# Reading a nanobody interface, variant by variant

The starting design is a 112-residue nanobody that sits mainly against strands of its target, an Activator of Hsp90 ATPase homologue 1/2-like C-terminal domain-containing protein from Litoribrevibacter.

Target sequence: MFSLNLERKLATNPALAFDAFTEPDLVIHWFAPGDMMVSDAILDFRRDGRFCVVRQEPTGDLCIVRGQYLEIVENEALRFSWQLGQGDRTSEVAISFSQVEQDKTLISLAHQGFVEQEHKDIHLQGWTGCLDKLQGLFEMKGRC

Starting nanobody: EVQLVESGGGLVQAGGSLRLSCVASGITVEDDALAWYRQPPGNERDWVATIIGEKTNYADSVKGRFTVSRDNAKNTLYLQMNSLEPEDTATYYCWDLDNEIWGQGTLVTVSS

Co-folded model of the target and the binder:
């Protein structure tokens, strides 16, 4: 089994950083890497609730992420299952949120349960692109 | 055979209402993530609404006018469309996101 780990500092407090993962109106702005866009985010945000995020390539092709919330600790931690496409083993994402400066939050993301290294590598690349967008959203807020 | 079949489309005047149905056969759609998309003439397919469990989400252009719902006993997804505008003219498709199956579409034409 393969895993990946990523960290990002966001220019915001832990509550807003947590909301960026759990509010559909925020998720739609960052949860697709590169030139992909989120066309729909529906989140039944409760333990054992399901979520789906529909991401769209510039070509019009759809890429669906689905899962189930496994653990929710308000503003501190989130754990959920992850399936990209039909049929195979679920992987698991765990995210922690911790304040590291007055107006900065450290996000630590662990994604585990990949059977193939290529799947892990693709997800590492995808998460990197998504988290770059997320980080940019909060940095733009501080300008002017 | 596995199918999603839309019905209820047709010609309606602006301000009118229609209810679309999407009946599943060969699969059970209970608790599935289900959606409506539409494709205006000469344009790309656009998202309209999604339902998972009791949670719903809508495109901004249809909020307050369209309502998505389901009847698991009838294995059916619905789209209630009110206050229709000419810009709502499109072929409407239902989609089971979990089984990744599309319907064949039903045409809605809204005249001014």
């Amino acid at each position: 089994m393969f895993s990946l780990n990523l960290e990002r500092k966001l220019a915001t407090n832990p509550a807003l950083a947590f909301d960026a993962f759990t509010e559909p109106d925020l998720v739609i702005h960052w949860f697709a890497p590169g030139d992909m866009m989120v066309s729909d985010a529906i989140l039944d945000f409760r333990r054992d609730g399901r979520f789906c995020v529909v991401r769209q390539e510039p070509t019009g092709d759809l890429c669906i992420v689905r899962g189930q919330y496994l653990e929710i600790v308000e503003n501190e931690a989130l754990r959920f299952s992850w399936q990209l496409g039909q049929g195979d083993r679920t992987s698991e994402v765990a995210i922690s949120f911790s304040q590291v400066e007055q107006d900065k939050t450290l996000i630590s993301l662990a994604h585990q349960g990949f059977v193939e290294q290529e799947h892990k590598d693709i997800h590492l690349q995808g998460w990197t692109g998504c988290l770059d967008k997320l980080q940019g959203l909060f940095e733009m807020k501080g300008r002017c | 055979e596995v199918q999603l079949v839309e019905s209820g489309g047709g010609l309606v005047q602006a301000g009118g209402s229609l209810r679309l149905s999407c009946v599943a056969s060969g699969i059970t759609v209970e608790d599935d993530a289900l959606a409506w998309y539409r494709q205006p003439p000469g344009n790309e397919r656009d998202w309209v609404a999604t339902i998972i469990g009791e949670k719903t989400n809508y495109a901004d252009s249809v909020k307050g006018r369209f309502t998505v719902s389901r009847d698991n006993a009838k294995n059916t997804l619905y789209l209630q469309m009110n206050s229709l505008e000419p810009e709502d003219t499109a072929t409407y498709y239902c989609w089971d996101l979990d089984n990744e199956i599309w319907g064949q579409g039903t045409l809605v034409t809204v005249s001014s």

Numbering is sequential along each chain, without an antibody scheme. The binder's CDR2 lies over target D40, I42 and D44, and its framework residue W47 also reaches D40. In CDR3, W95 rests on target L62 and I64, D98 pairs with target R50 and R66, and E100 also pairs with R66.

Every structure and binding effect here is computed rather than measured. Each variant is compared with the reference, meaning the best design so far.

## 1. K55R

Problem: What happens when K55R exchanges one positive side chain for another in CDR2?

Solution: Predicted affinity falls sharply. Binder K55 lies against target I42 and D44, whereas the arginine variant has no reliable placement on the target. Since the charge is unchanged, the broader tip of arginine may be the difficulty. The starting design remains the reference.

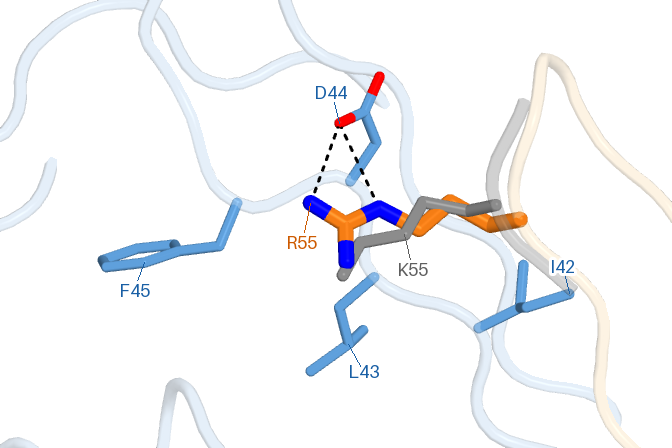
K55R beside target I42 and D44, with the old side chain gray, the new one orange and target residues blue. In every panel, a dashed line is a polar contact in that particular model; the description keeps to bonds found in a majority of the models.

## 2. G53A+N57R

Problem: How does the design respond to G53A+N57R, both in CDR2?

Solution: It is predicted to bind more tightly. Binder N57 hydrogen-bonds to target D40 and the backbone of A41. Arginine keeps that backbone bond, reaches target P24 and forms salt bridges with D25 and D40. Binder A53 grazes target D44, where glycine has no lasting contact. Charge pairing is a plausible cause, though neither change is tested alone. Both enter the reference.

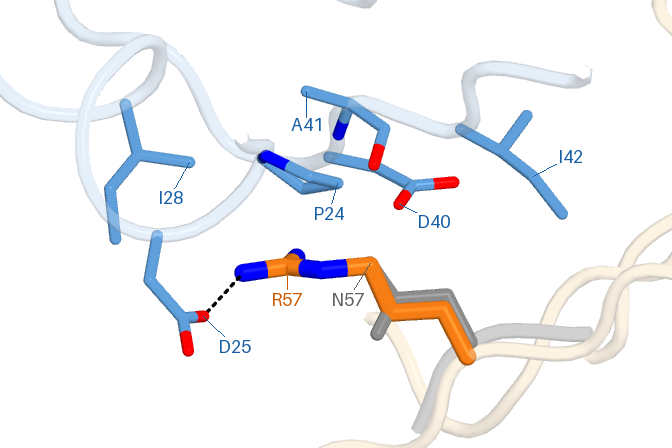
N57R with target P24, D25, D40 and A41.

## 3. E100S

Problem: What does E100S do in CDR3?

Solution: The predicted effect is strongly negative. Binder E100 forms a salt bridge with target R66, lies against I64 and Q86, and hydrogen-bonds to the Q86 backbone. With serine, no dependable complex emerges, perhaps because it lacks both the reach and the charge. The reference keeps E100.

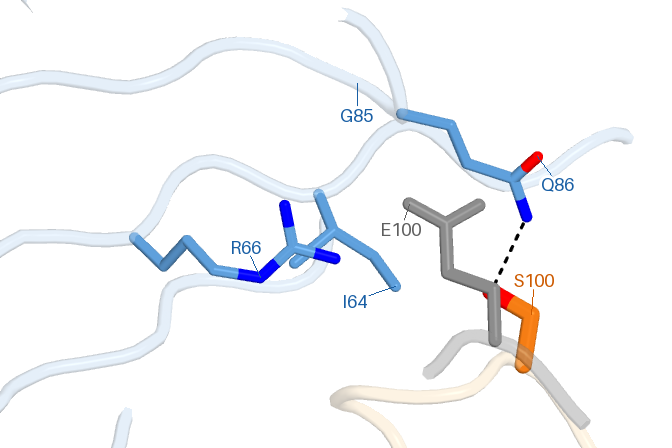
E100S with target I64, R66 and Q86.

## 4. N99H

Problem: What follows when N99H places a ring in CDR3?

Solution: Predicted affinity is essentially unchanged. Binder N99 hydrogen-bonds to target Q86 through its backbone, while histidine only brushes that residue. This suggests the bond contributes little. N99 stays.

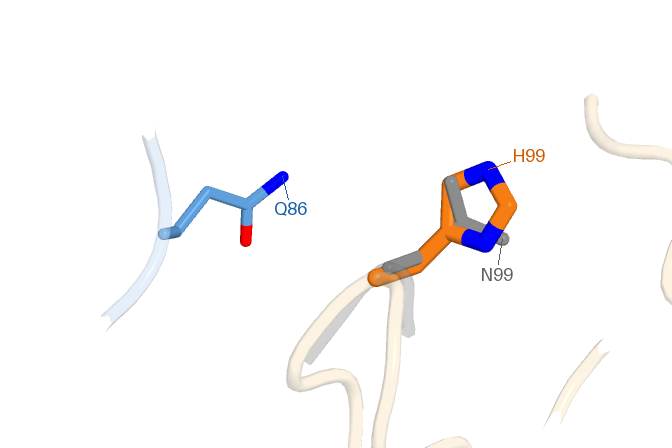
N99H beside target Q86.

## 5. T50F

Problem: How does T50F, an aromatic replacement in CDR2, fare?

Solution: It is computed to be highly unfavorable. Binder T50 hydrogen-bonds to target D40 and sits against I42, but the variant cannot be placed with confidence. Phenylalanine has no hydroxyl to offer and probably crowds the site. The reference stands.

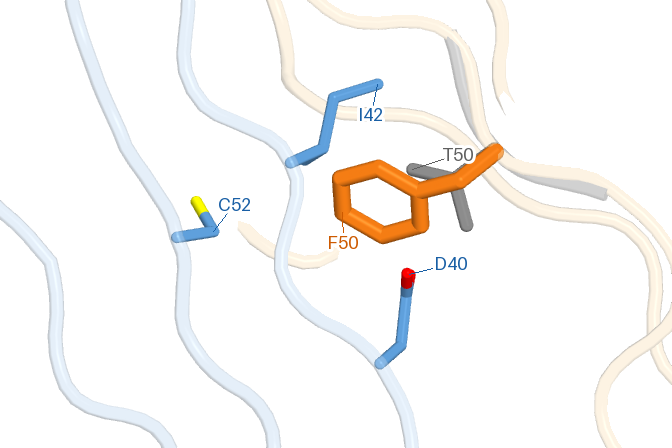
T50F laid onto the reference pose, with target D40, I42 and C52.

## 6. E100N

Problem: What is the effect of E100N, which puts a neutral amide in CDR3?

Solution: Predicted affinity decreases. Asparagine makes only glancing contact with target Q86, giving up glutamate's salt bridge to R66 and its contact with I64. The backbone of binder L97 also loses its hydrogen bond to target R66. Glutamate may therefore help position that arginine, and it is retained.

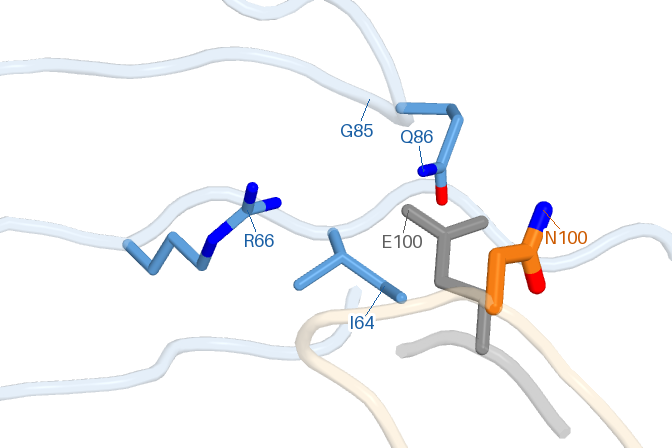
E100N with target I64, R66 and Q86.

## 7. W95A

Problem: What happens when W95A trims a CDR3 side chain to a methyl group?

Solution: The variant is predicted to bind far more weakly. Binder W95 covers the hydrophobic patch of target V54, L62 and I64. With alanine the binding position becomes uncertain, presumably because so small a group cannot bury this patch. W95 stays.

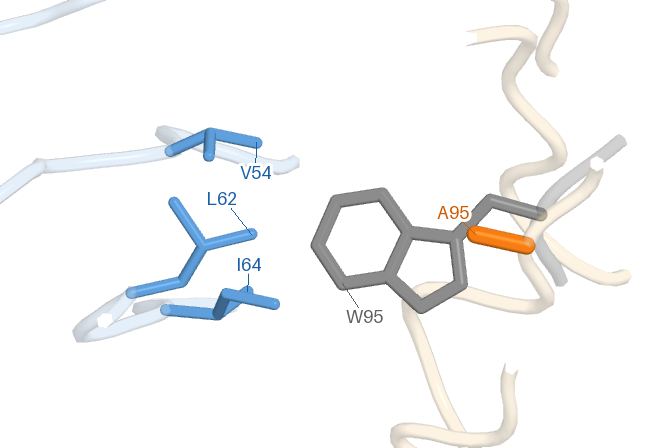
W95A with target V54, L62 and I64.

## 8. I51F+R57L

Problem: How does I51F+R57L in CDR2 compare with the reference?

Solution: The predicted effect is negative. Binder I51 skims target I42, while F51 has no consistent contact. Binder L57 lies on target D40, I42 and C52 but cannot make arginine's salt bridges to D25 and D40.

The nanobody also shifts: its Y37 gains target Q86 and its W47 gains target V54, while its W47 and T50 lose their hydrogen bonds to D40. Losing these polar contacts may outweigh the new packing, but the two changes cannot be separated. Neither is kept.

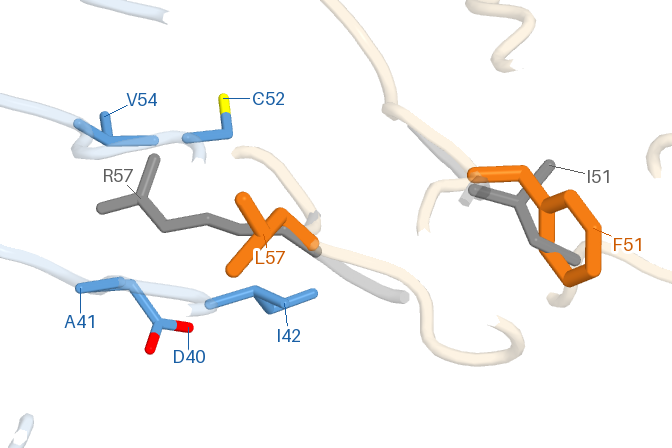
I51F+R57L near target D40, I42 and C52, with the old binder laid onto the new pose.

## 9. D31L

Problem: What comes of D31L, trading an acid for a hydrophobic group in CDR1?

Solution: Predicted affinity falls. Both residues hydrogen-bond to target R50 through their backbone, so the contacts do not explain the difference. The reference keeps D31.

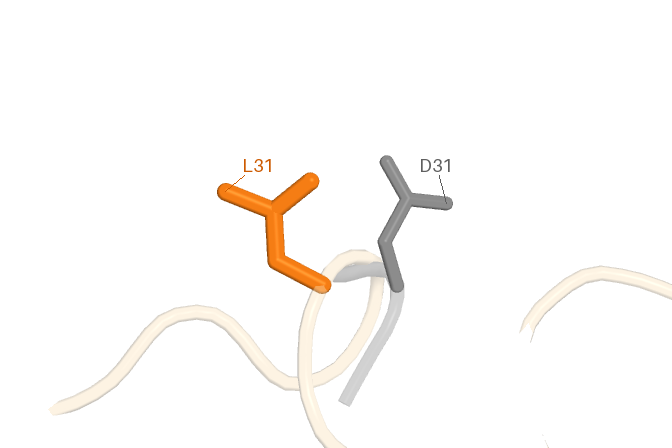
D31L, with no target residue close enough to be drawn.

## 10. T50H

Problem: How does the polar ring introduced by T50H behave in CDR2?

Solution: Predicted affinity decreases steeply. No convincing arrangement replaces threonine's contacts with target D40 and I42. Histidine can form hydrogen bonds yet fares like phenylalanine, which points to size or shape as the likely constraint. T50 remains.

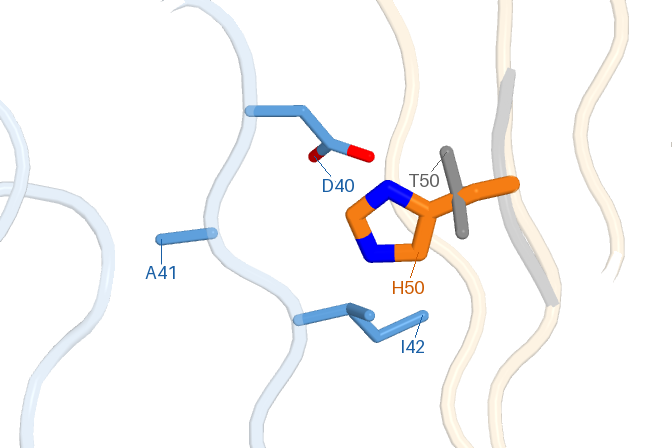
T50H laid onto the reference pose, with target D40, A41 and I42.

## 11. I52Y+E100D

Problem: What results from I52Y+E100D, enlarging a CDR2 side chain and shortening one in CDR3?

Solution: The pair is computed to be very unfavorable. Binder Y52 keeps isoleucine's contacts with target I42 and R50, adding contact with D44 and hydrogen bonds to R50. Binder D100, however, only grazes target I64, R66 and Q86, without glutamate's salt bridge.

Elsewhere, binder Y37 and R45 gain hydrogen bonds to target S39 and Q56, but binder K55 leaves target I42 and D44, and binder N99 loses its bond to target Q86. The shorter acid, the larger ring or both could be responsible. Neither is carried forward.

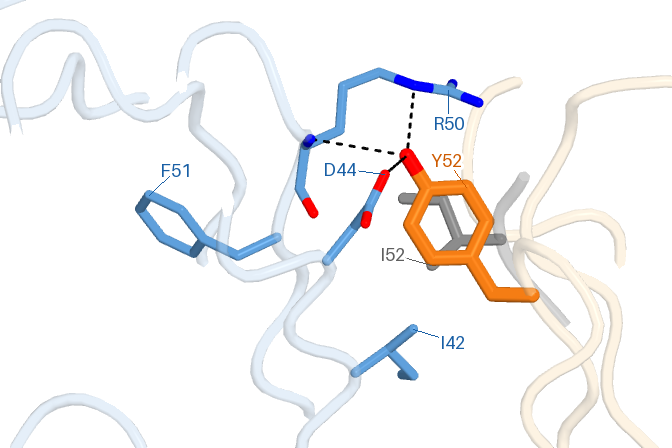
I52Y with target I42, D44 and R50.

## 12. D98W

Problem: What does D98W, a large aromatic replacement in CDR3, bring?

Solution: The design is predicted to bind much more weakly. Binder D98 forms salt bridges with target R50 and R66, whereas the variant has no trustworthy bound structure. A bulky, neutral ring seems poorly suited to this positive site. D98 stays.

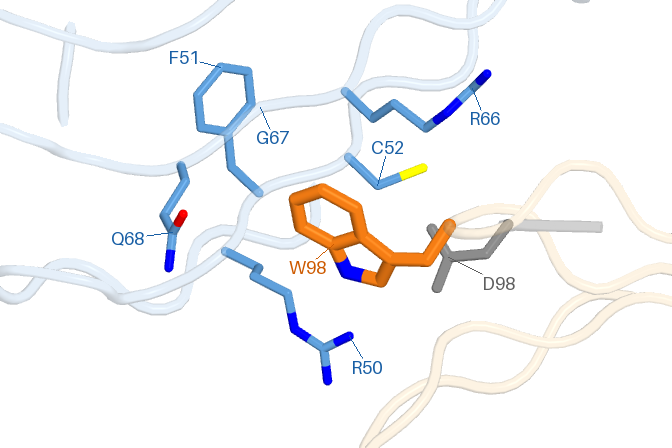
D98W with target R50, C52 and R66.

## 13. T50R+W95Y

Problem: How does T50R+W95Y, spanning CDR2 and CDR3, turn out?

Solution: Its predicted effect is strongly negative. In the reference, binder T50 meets target D40 and I42, and binder W95 covers target V54, L62 and I64. The variant's placement is unresolved. Arginine may be too large despite the nearby acid, and tyrosine may cover too little, but their shares are unknown. Both are dropped.

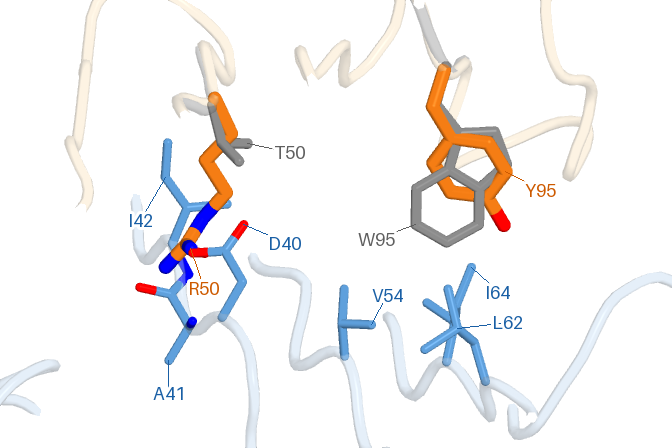
T50R+W95Y laid onto the reference pose, with target D40, I42, V54, L62 and I64.

## 14. L97Y+N99R

Problem: What happens when L97Y+N99R enlarges two CDR3 side chains?

Solution: Predicted affinity falls a long way. Binder L97 rests on target C52, and the backbones of binder L97 and N99 hydrogen-bond to target R66 and Q86, respectively. The variant yields no reliable complex. Added bulk at either position could disturb the loop, and the reference is unchanged.

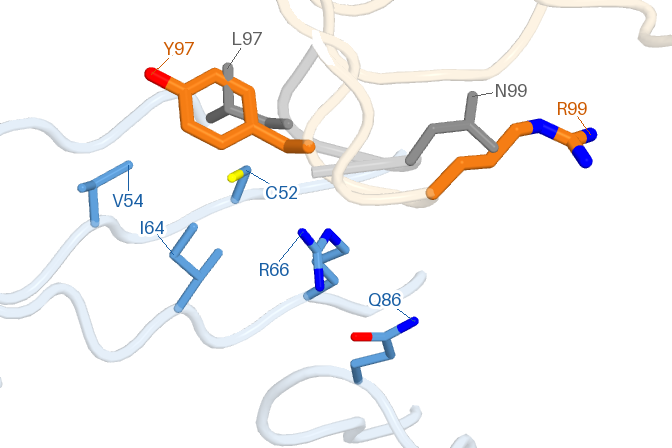
L97Y+N99R with target C52, R66 and Q86.

## 15. D32E

Problem: What is the effect of D32E, lengthening a CDR1 acid by one carbon?

Solution: Predicted affinity rises. Both aspartate and glutamate make only marginal contact with target R50, so the contacts offer no clear reason. E32 joins A53 and R57 in the reference.

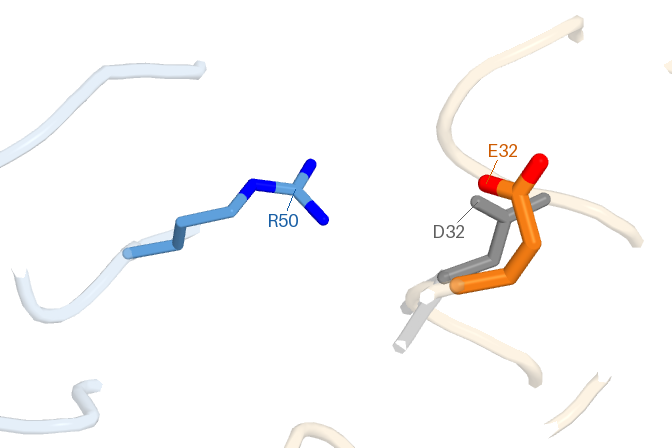
D32E beside target R50.

## 16. R57M+D98W

Problem: How does the design respond when R57M+D98W removes a charge from both CDR2 and CDR3?

Solution: This is computed to be highly unfavorable. In the current reference, binder R57 pairs with target D25 and contacts P24 and A41, while binder D98 pairs with target R50. The variant cannot be positioned reliably. D98W alone has a large predicted cost on the earlier reference, so the role of R57M remains unclear. Neither is kept.

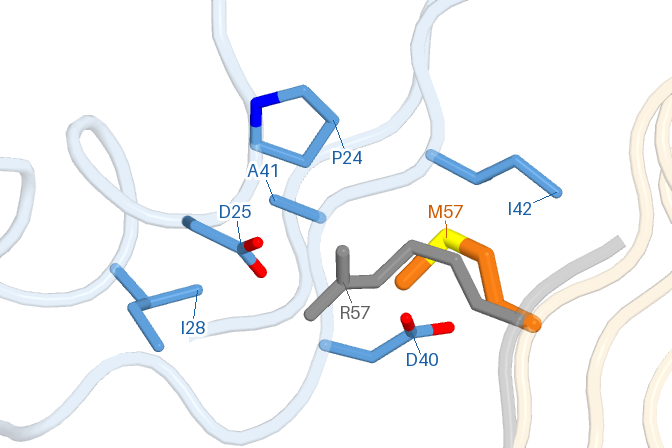
R57M laid onto the reference pose, with target P24, D25 and A41.

## 17. I52L

Problem: What follows when I52L moves the branch point of a CDR2 side chain?

Solution: Predicted affinity increases greatly. Leucine keeps isoleucine's contacts with target I42 and R50 and also reaches F51, while binder A53 settles against target D44. Size and hydrophobicity hardly change, so a better match in shape is the likely reason. L52 enters the reference.

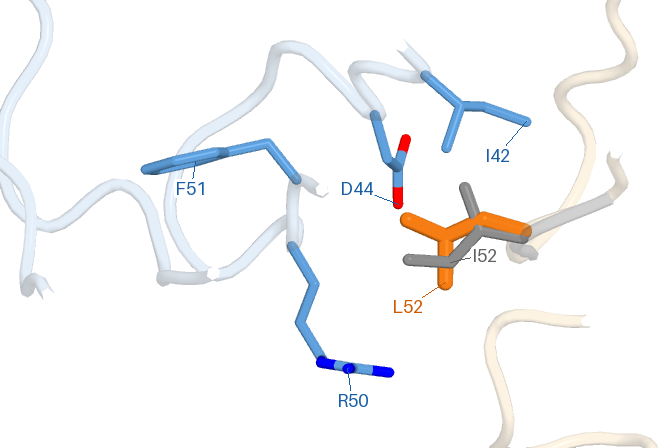
I52L with target I42, D44, R50 and F51.

## What this target wants from a binder

The best design carries D32E+I52L+G53A+N57R. It is predicted to bind far more tightly than the start, with a confidently modelled interface.

Final nanobody: EVQLVESGGGLVQAGGSLRLSCVASGITVEDEALAWYRQPPGNERDWVATILAEKTRYADSVKGRFTVSRDNAKNTLYLQMNSLEPEDTATYYCWDLDNEIWGQGTLVTVSS

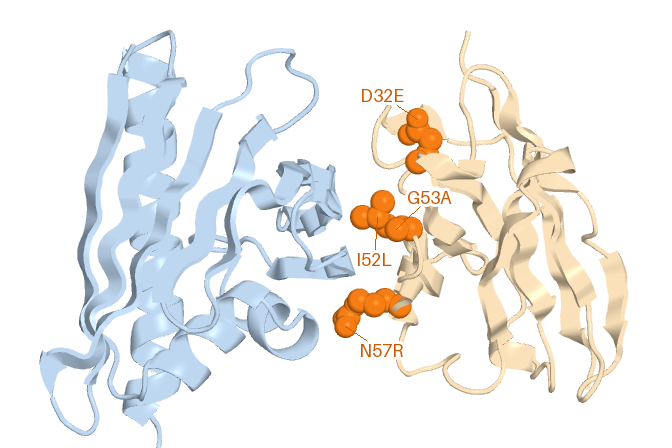
The whole final complex, with the target pale blue, the binder pale orange and side chains that differ from the start as orange spheres.

The predictions favor closely fitted hydrophobic contacts: binder W95 over target V54, L62 and I64, binder L97 on target C52 and V54, and binder L52 against target I42, R50 and F51. Target D40 takes hydrogen bonds from binder W47 and the small, polar T50.

Around these contacts, they favor complementary charges. Binder R57, adopted together with A53, pairs with target D25, and binder K55 lies beside target D44. Binder D98 and E100 meet target R50 and R66, respectively. In CDR1, aspartate at 31 and glutamate at 32 are preferred, for reasons the contacts leave open.

The predictions argue against bulky residues at binder position 50, alanine at 95, tryptophan at 98 and short, neutral residues at 100. Conservative changes deserve individual testing, since K55R and I52L have large and opposite predicted effects.